# Side-chain swaps in an antibody against a WGR domain protein

An arginine in a loop of the target, a WGR domain-containing protein from Pseudomonadota, meets a cluster of acidic side chains on the starting antibody Fv. Other basic residues lie near it, and the site extends across a helix and strands bearing aromatic and aliphatic groups.

Target sequence: MVARARWETVQRWYEAELVRDLLGDWVLMRRWGSKTSRQHGELSHLVAGEAEGRQFIERINLVRLRRKPAYWRVY

Starting Fv: VH: QVQLVQSGAEVKKPGASVKVSCKASGYTSDDEYINWVRQAPGQGLEWMGDISPGSGYTQYDKKFQGRVTMTRDTSISTAYMELSRLRSDDTAVYYCARDGGIDDGDESLGVWGQGTTVTVSS VL: DIQMTQSPSFLSASVGDRVTITCRASQGIFFSLAWYQQKPEKAPKRLIYAANYLQSGVPSRFSGSGSGTEFTLTISSLQPEDFATYYCQQDLELPLTFGQGTKLEIK

Modelled complex:
Amino acid sequence: MVARARWETVQRWYEAELVRDLLGDWVLMRRWGSKTSRQHGELSHLVAGEAEGRQFIERINLVRLRRKPAYWRVY
Amino acid sequence: QVQLVQSGAEVKKPGASVKVSCKASGYTSDDEYINWVRQAPGQGLEWMGDISPGSGYTQYDKKFQGRVTMTRDTSISTAYMELSRLRSDDTAVYYCARDGGIDDGDESLGVWGQGTTVTVSS
Amino acid sequence: DIQMTQSPSFLSASVGDRVTITCRASQGIFFSLAWYQQKPEKAPKRLIYAANYLQSGVPSRFSGSGSGTEFTLTISSLQPEDFATYYCQQDLELPLTFGQGTKLEIK
């Protein structure tokens, strides 16, 4: 795990995590879910490197923060 | 499962206004925006704007700023789009569509209403 | 605004063919791309989201690929019900913008 970010509302959470997998590939994982149930989802993306992964996390940050009610960044 | 059911077809004269409704089942107020997209006959898709059902916060494409108003009534899970000062080139099918939700964590449009045809004839 | 350009605008193909439609963004959008299918007189239906994730209930012959500025939708073995218009759409920035569409018809 190289980088993480987490956003929350009262009812939901959203996470992004940049890792290097067992094959040496850079993977950006996104997860989201409800705080009040077990419902959740997950996506992953193969990124070209650490820089692209970190840039995408910062774009996800802008997307999360523009929602109303806004997600709040936790880390 | 989520459904969006829209109001029926409208015929209007130039200069009038139209208000289209979009009723959602399974609607939450937290993170599921209602988007409005229109399609003129034989043309592509054009995003008009969106509304947060929880906060009522709206965002409009600059092309429609000043002519469009999006509102909602949370007590009946219904969003509205009103377009004023209609012109003949506003003739189109108007769709509501929902983004986000627990199922896909994404901002693209996973659930669409059936569309409402608005005809503006001179 | 981010411009989305599809290629080709019009495609003629036979049942059983492998079909590829491309979409280009005017600036990098990472993986923030969806594909929609629209049949005459019907609302669009999302097929693919996040560039390459298949919407639940969509046949596995549909797949998406790409990132950044270039994306593709592939139908591995064309079926009669696949004749429709296909749109790509970016969801990174507002306004949301769509490609001009690709009409796929029977040869």

That arginine is target R67. Antibody residues are marked HC (heavy chain) or LC (light chain), and numbering runs sequentially along each chain. Every structure and outcome here is computed, and none rests on a binding measurement.

## 1. LC F31L

Engineered into the starting design, LC F31L is predicted to loosen binding. The phenylalanine, in CDR-L1, rests against target H45, V47 and F56. Leucine keeps H45 and F56 but loses V47, and neighbouring LC F30 lets go of target E52. This patch probably needs the reach and flat face of a ring as well as hydrophobicity, so phenylalanine stays.

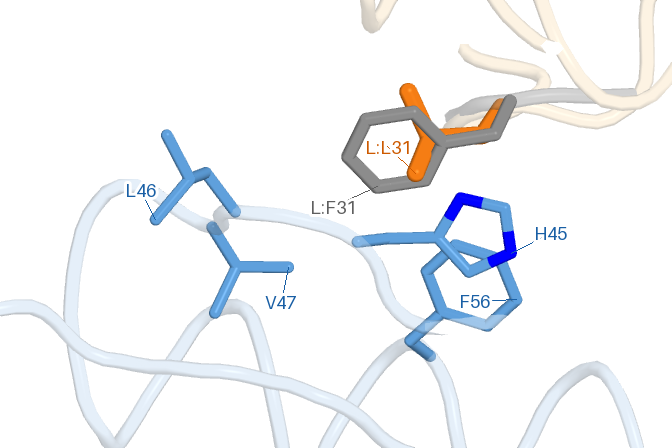
LC F31L beside target H45, L46, V47 and F56, with the old side chain gray, the new one orange and target residues blue. Dashes in these pictures mark polar contacts in a single prediction; only those that persist from model to model count as bonds in the text.

## 2. HC Y33E

Applied to the starting design, HC Y33E is predicted to benefit binding. The CDR-H1 tyrosine lies against target R67 and hydrogen-bonds to the backbone of target K68. Glutamate does both and adds a salt bridge to R67, while LC D91 gains a backbone hydrogen bond to target R66. Matching the charge of this basic loop is the likely advantage, and the mutant becomes the running best.

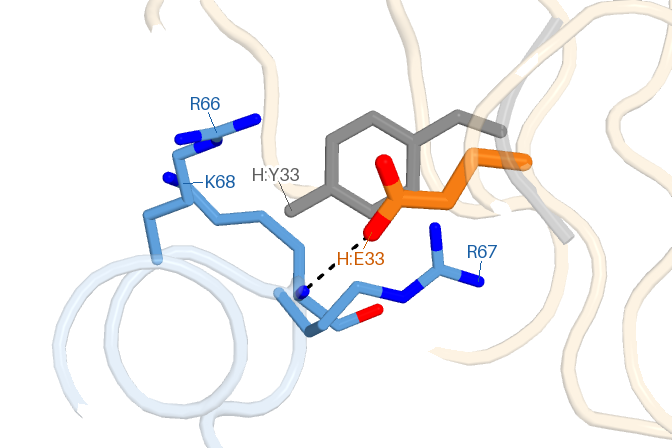
HC Y33E with target R66, R67 and K68.

## 3. HC S52Q

The HC S52Q mutant is expected to bind far less strongly than the running best. The small CDR-H2 serine touches target K68 and hydrogen-bonds to its backbone, whereas glutamine only grazes target Q11, R12 and P69. The antibody shifts, and HC D31 loses its hold on target R12 and R67. There seems to be too little room for a longer side chain, so serine stays.

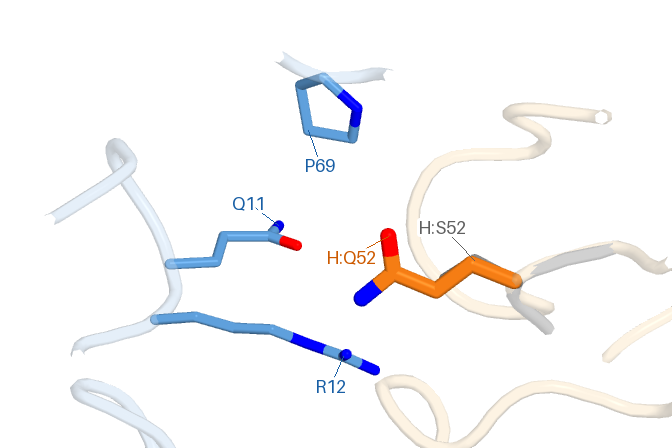
HC S52Q near target Q11, R12 and P69, with the old binder overlaid on the new pose.

## 4. HC E33W

In the HC E33W mutant, predicted recognition of the target is much poorer. Tryptophan leans on target R67 and K68 but forms neither the salt bridge nor the hydrogen bond to the K68 backbone, and HC S52 loses its packing there. The original tyrosine was aromatic too and made that hydrogen bond, so tryptophan's particular shape may compound the loss of charge. Glutamate is retained.

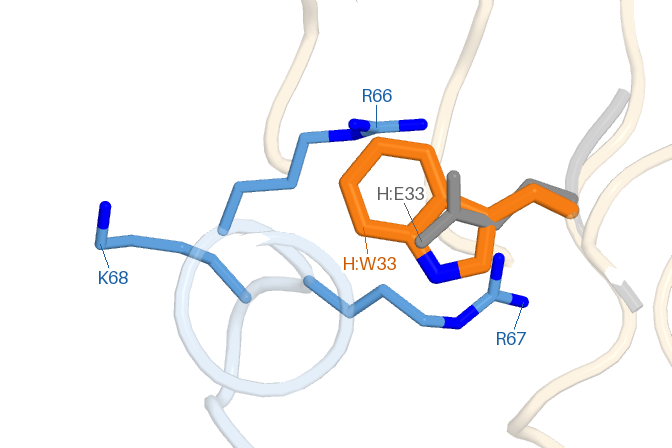
HC E33W with target R66, R67 and K68.

## 5. LC F30Y

LC F30Y appears to have little effect on predicted binding. Either ring at this CDR-L1 position lies along the target helix, against E52, Q55, F56 and R59. The added hydroxyl finds no new partner, which suggests that the ring does the work. The running best keeps phenylalanine.

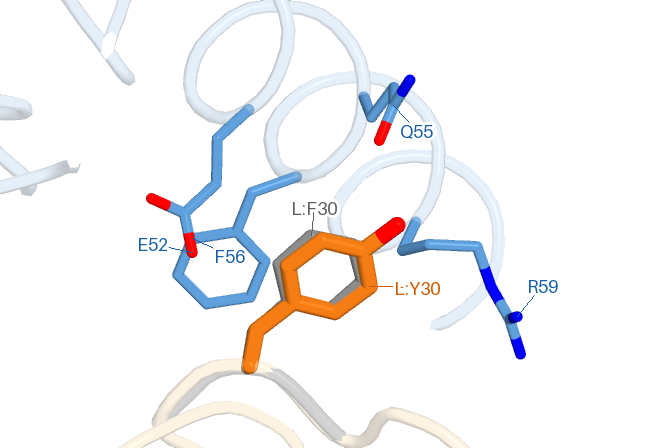
LC F30Y with target E52, Q55, F56 and R59.

## 6. HC G101I

It would seem that HC G101I leaves computed affinity far lower. The CDR-H3 glycine only brushes target R12 and W32, and isoleucine makes no lasting contact. The surroundings rearrange: HC D104 pairs with target R12, while HC D31 loses its bonds to target R67 and Y71. Glycine permits backbone shapes that a branched residue resists, so it may matter for the loop's conformation. It stays.

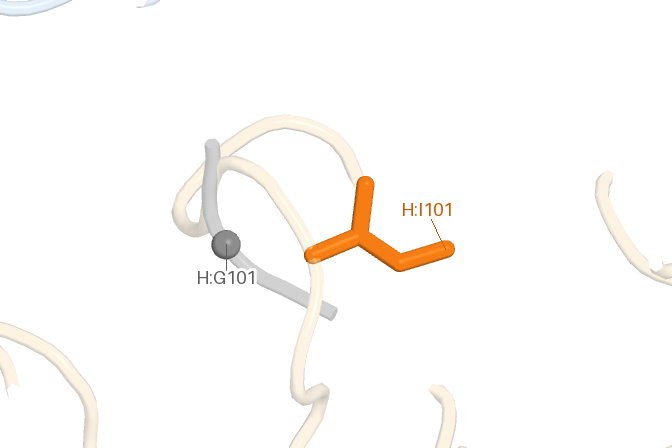
HC G101I, with the old binder overlaid on the new pose and no target residue near enough to draw.

## 7. HC Y57D

Introduced into the running best, HC Y57D tightens modelled binding. Both tyrosine and aspartate at this CDR-H2 position sit against target K68. No new salt bridge appears, and HC D31 even loses its salt bridge to target R67 and its contact with Y71, so the contacts do not explain the gain. General attraction between an acid and the basic loop is one possibility. The swap is carried forward with HC Y33E.

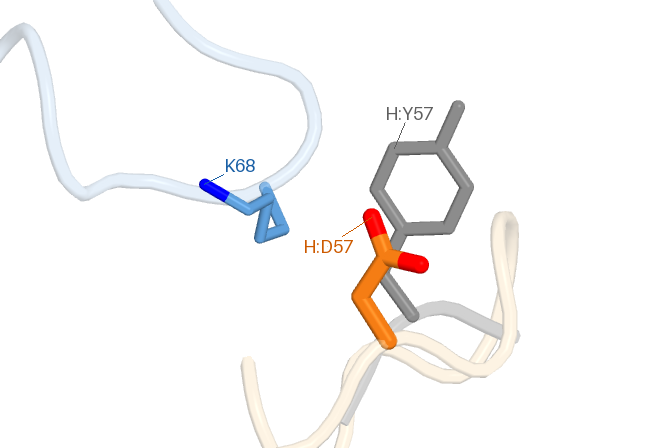
HC Y57D beside target K68.

## 8. LC E93D

Applied to this binder, LC E93D is predicted to be about neutral. The shorter acid in CDR-L3 still forms a salt bridge with target R59, perhaps because the long arginine can adjust. Elsewhere, HC E32 loses its salt bridge to target R12 at no evident cost. The swap is not kept.

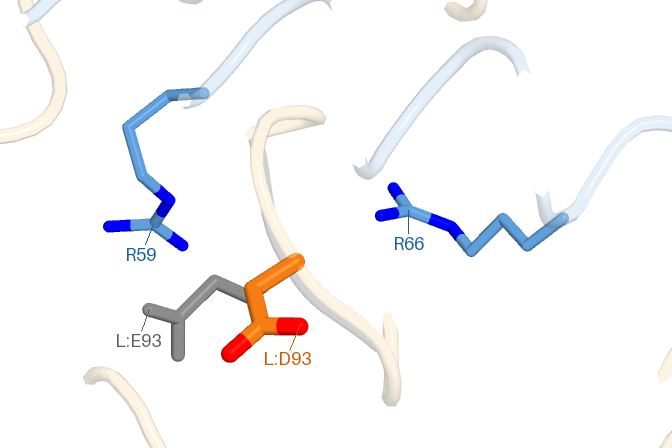
LC E93D with target R59 and R66.

## 9. HC D103N

The HC D103N mutant is expected to bind about as strongly as the running best. Acid and amide alike only skim target W32 and Q39, so the charge at this CDR-H3 position seems to matter little. The bridge from HC E32 to target R12 again drops out, and the running best is unchanged.

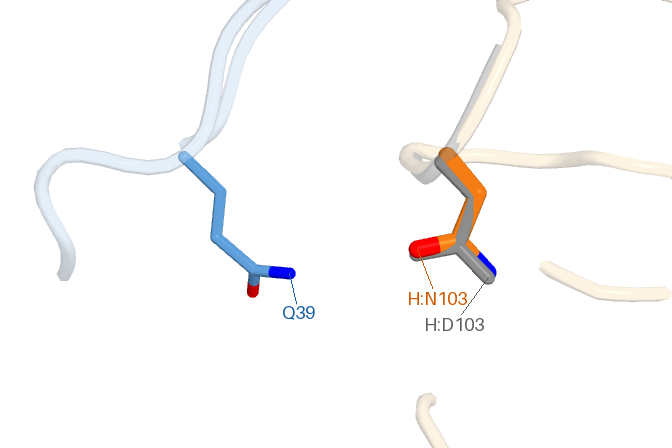
HC D103N near target Q39.

## 10. HC D106T

In the HC D106T mutant, predicted recognition is better. The CDR-H3 aspartate makes only glancing contact with target R30, and threonine lightly touches both R30 and L43. Target R67 also changes partners, regaining a salt bridge with HC E107 and losing the one with HC E33. A neutral residue with a methyl group may suit the leucine nearby or help position the loop, though such faint contacts cannot settle the cause. The swap joins the running best.

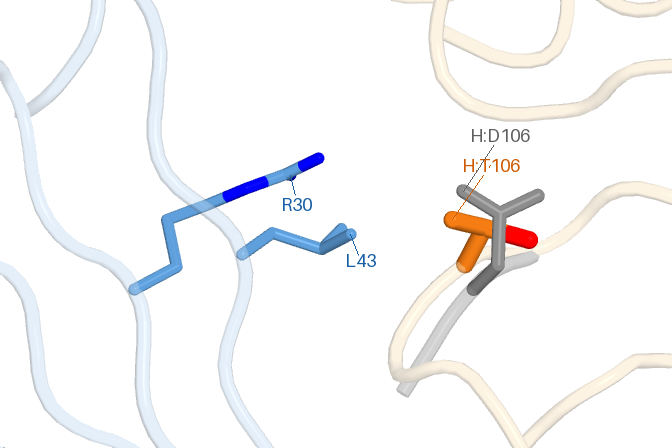
HC D106T with target R30 and L43.

## 11. HC G105T

HC G105T appears to impair modelled binding. This CDR-H3 glycine makes a backbone hydrogen bond to target Y14. Threonine instead presses against target Y14 and W32 and makes a backbone hydrogen bond to target R64, which loses its salt bridge with HC E107. The added packing probably fails to repay the polar contacts it displaces, and glycine remains.

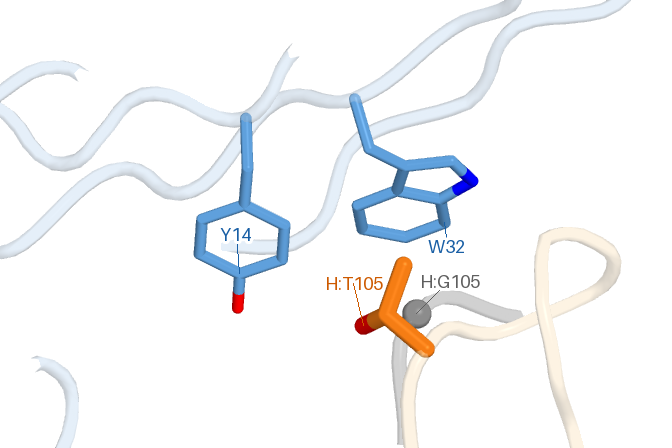
HC G105T with target Y14 and W32.

## 12. LC L92Y

It would seem that LC L92Y leaves predicted affinity lower. The CDR-L3 leucine rests on target R59 and makes a backbone hydrogen bond to target R66. Tyrosine still touches R59, but the hydrogen bond moves there too. LC F30 loses its contact with R59 and LC L94 its contact with R66, suggesting that the larger ring unsettles its neighbours. Leucine stays.

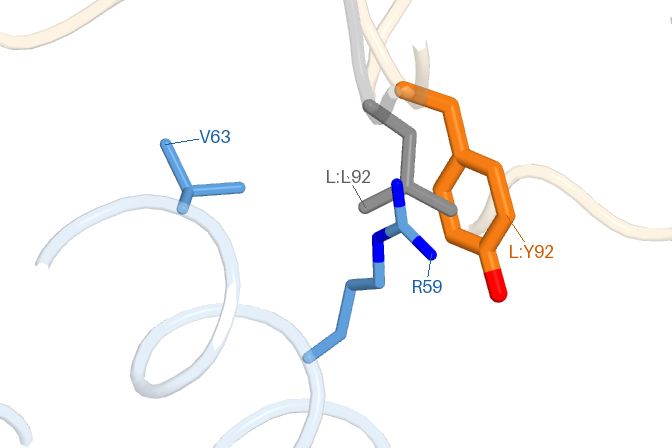
LC L92Y with target R59 and V63.

## 13. LC E93D

Engineered into a running best that now carries HC D106T, LC E93D is predicted to preserve binding. This time aspartate pairs with target R66, whereas glutamate pairs with target R59. Either arginine seems an adequate partner for an acid here, and glutamate is retained.

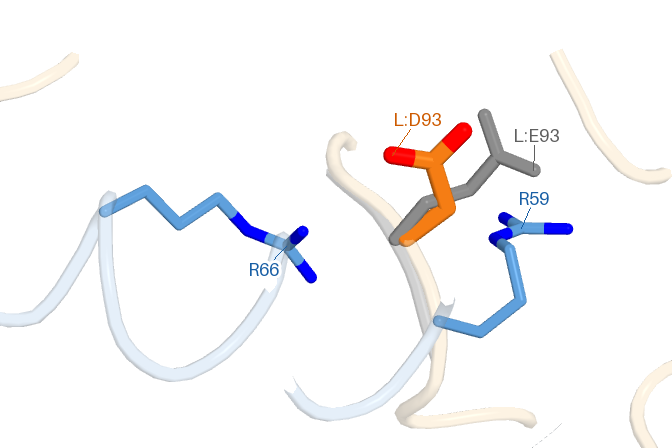
LC E93D beside target R59 and R66.

## 14. HC Y27R

Applied to this binder, HC Y27R is computed to be roughly neutral. Old and new side chains in CDR-H1 scarcely reach target Q39, and HC E32 loses its bridge to target R12. An added positive charge is probably tolerated against this basic site because the position is peripheral. The swap is not carried forward.

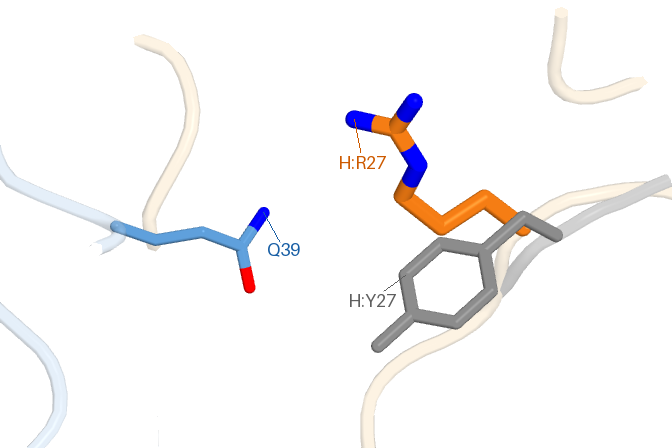
HC Y27R near target Q39.

## 15. HC S55V

The HC S55V mutant is expected to bind about as well as the running best. The CDR-H2 serine hardly meets target K68, while valine settles against target P69. That hydrophobic contact may be too small or too exposed to matter, so serine stays.

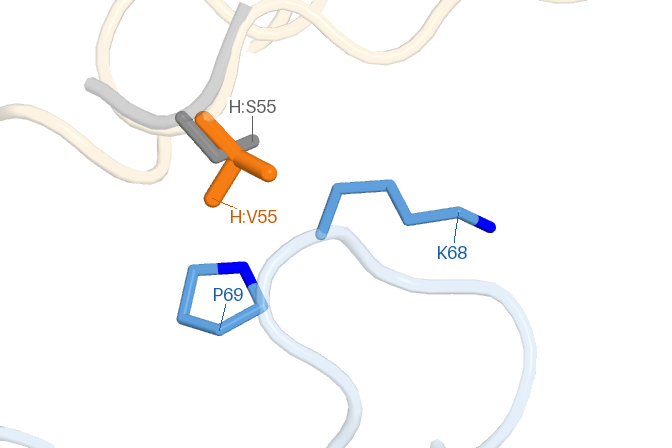
HC S55V with target K68 and P69.

## The final design

The best design overall is HC Y33E + HC Y57D + HC D106T. It is predicted to bind far better than the start, and its interface is modelled with confidence.

Final Fv: VH: QVQLVQSGAEVKKPGASVKVSCKASGYTSDDEEINWVRQAPGQGLEWMGDISPGSGDTQYDKKFQGRVTMTRDTSISTAYMELSRLRSDDTAVYYCARDGGIDDGTESLGVWGQGTTVTVSS VL: DIQMTQSPSFLSASVGDRVTITCRASQGIFFSLAWYQQKPEKAPKRLIYAANYLQSGVPSRFSGSGSGTEFTLTISSLQPEDFATYYCQQDLELPLTFGQGTKLEIK

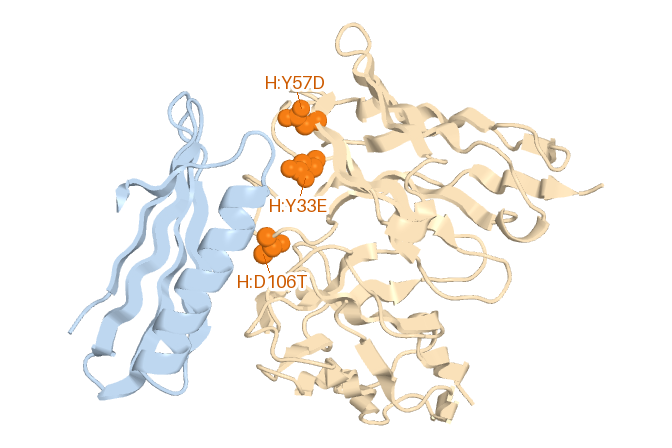
The whole final complex, with the target pale blue, the binder pale orange and the side chains changed from the start as orange spheres.

## What this target wants from a binder

The predictions favor acids around the target's basic residues. In the final model, HC D99 and HC E107 pair with target R67, HC E107 also with target R64, and HC D31 and HC E32 with target R12, although the HC E32 bridge looks dispensable. HC E33 and HC D57 are preferred beside target R67 and K68, even though neither ends with a salt bridge. Either acid serves at LC 93. Charge is not useful everywhere, since asparagine matches aspartate at HC 103 and threonine outperforms it at HC 106.

On the light chain, the predictions favor an aromatic ring at LC 30 along the target helix, phenylalanine at LC 31 against target H45, V47 and F56, and leucine at LC 92 beside target R59.

They also favor keeping small residues small: serine at HC 52, against the backbone of target K68, and glycine at HC 101 and HC 105. Extra bulk at these positions, like tryptophan at HC 33 or tyrosine at LC 92, is predicted to weaken binding, and each time it costs contacts made by other residues.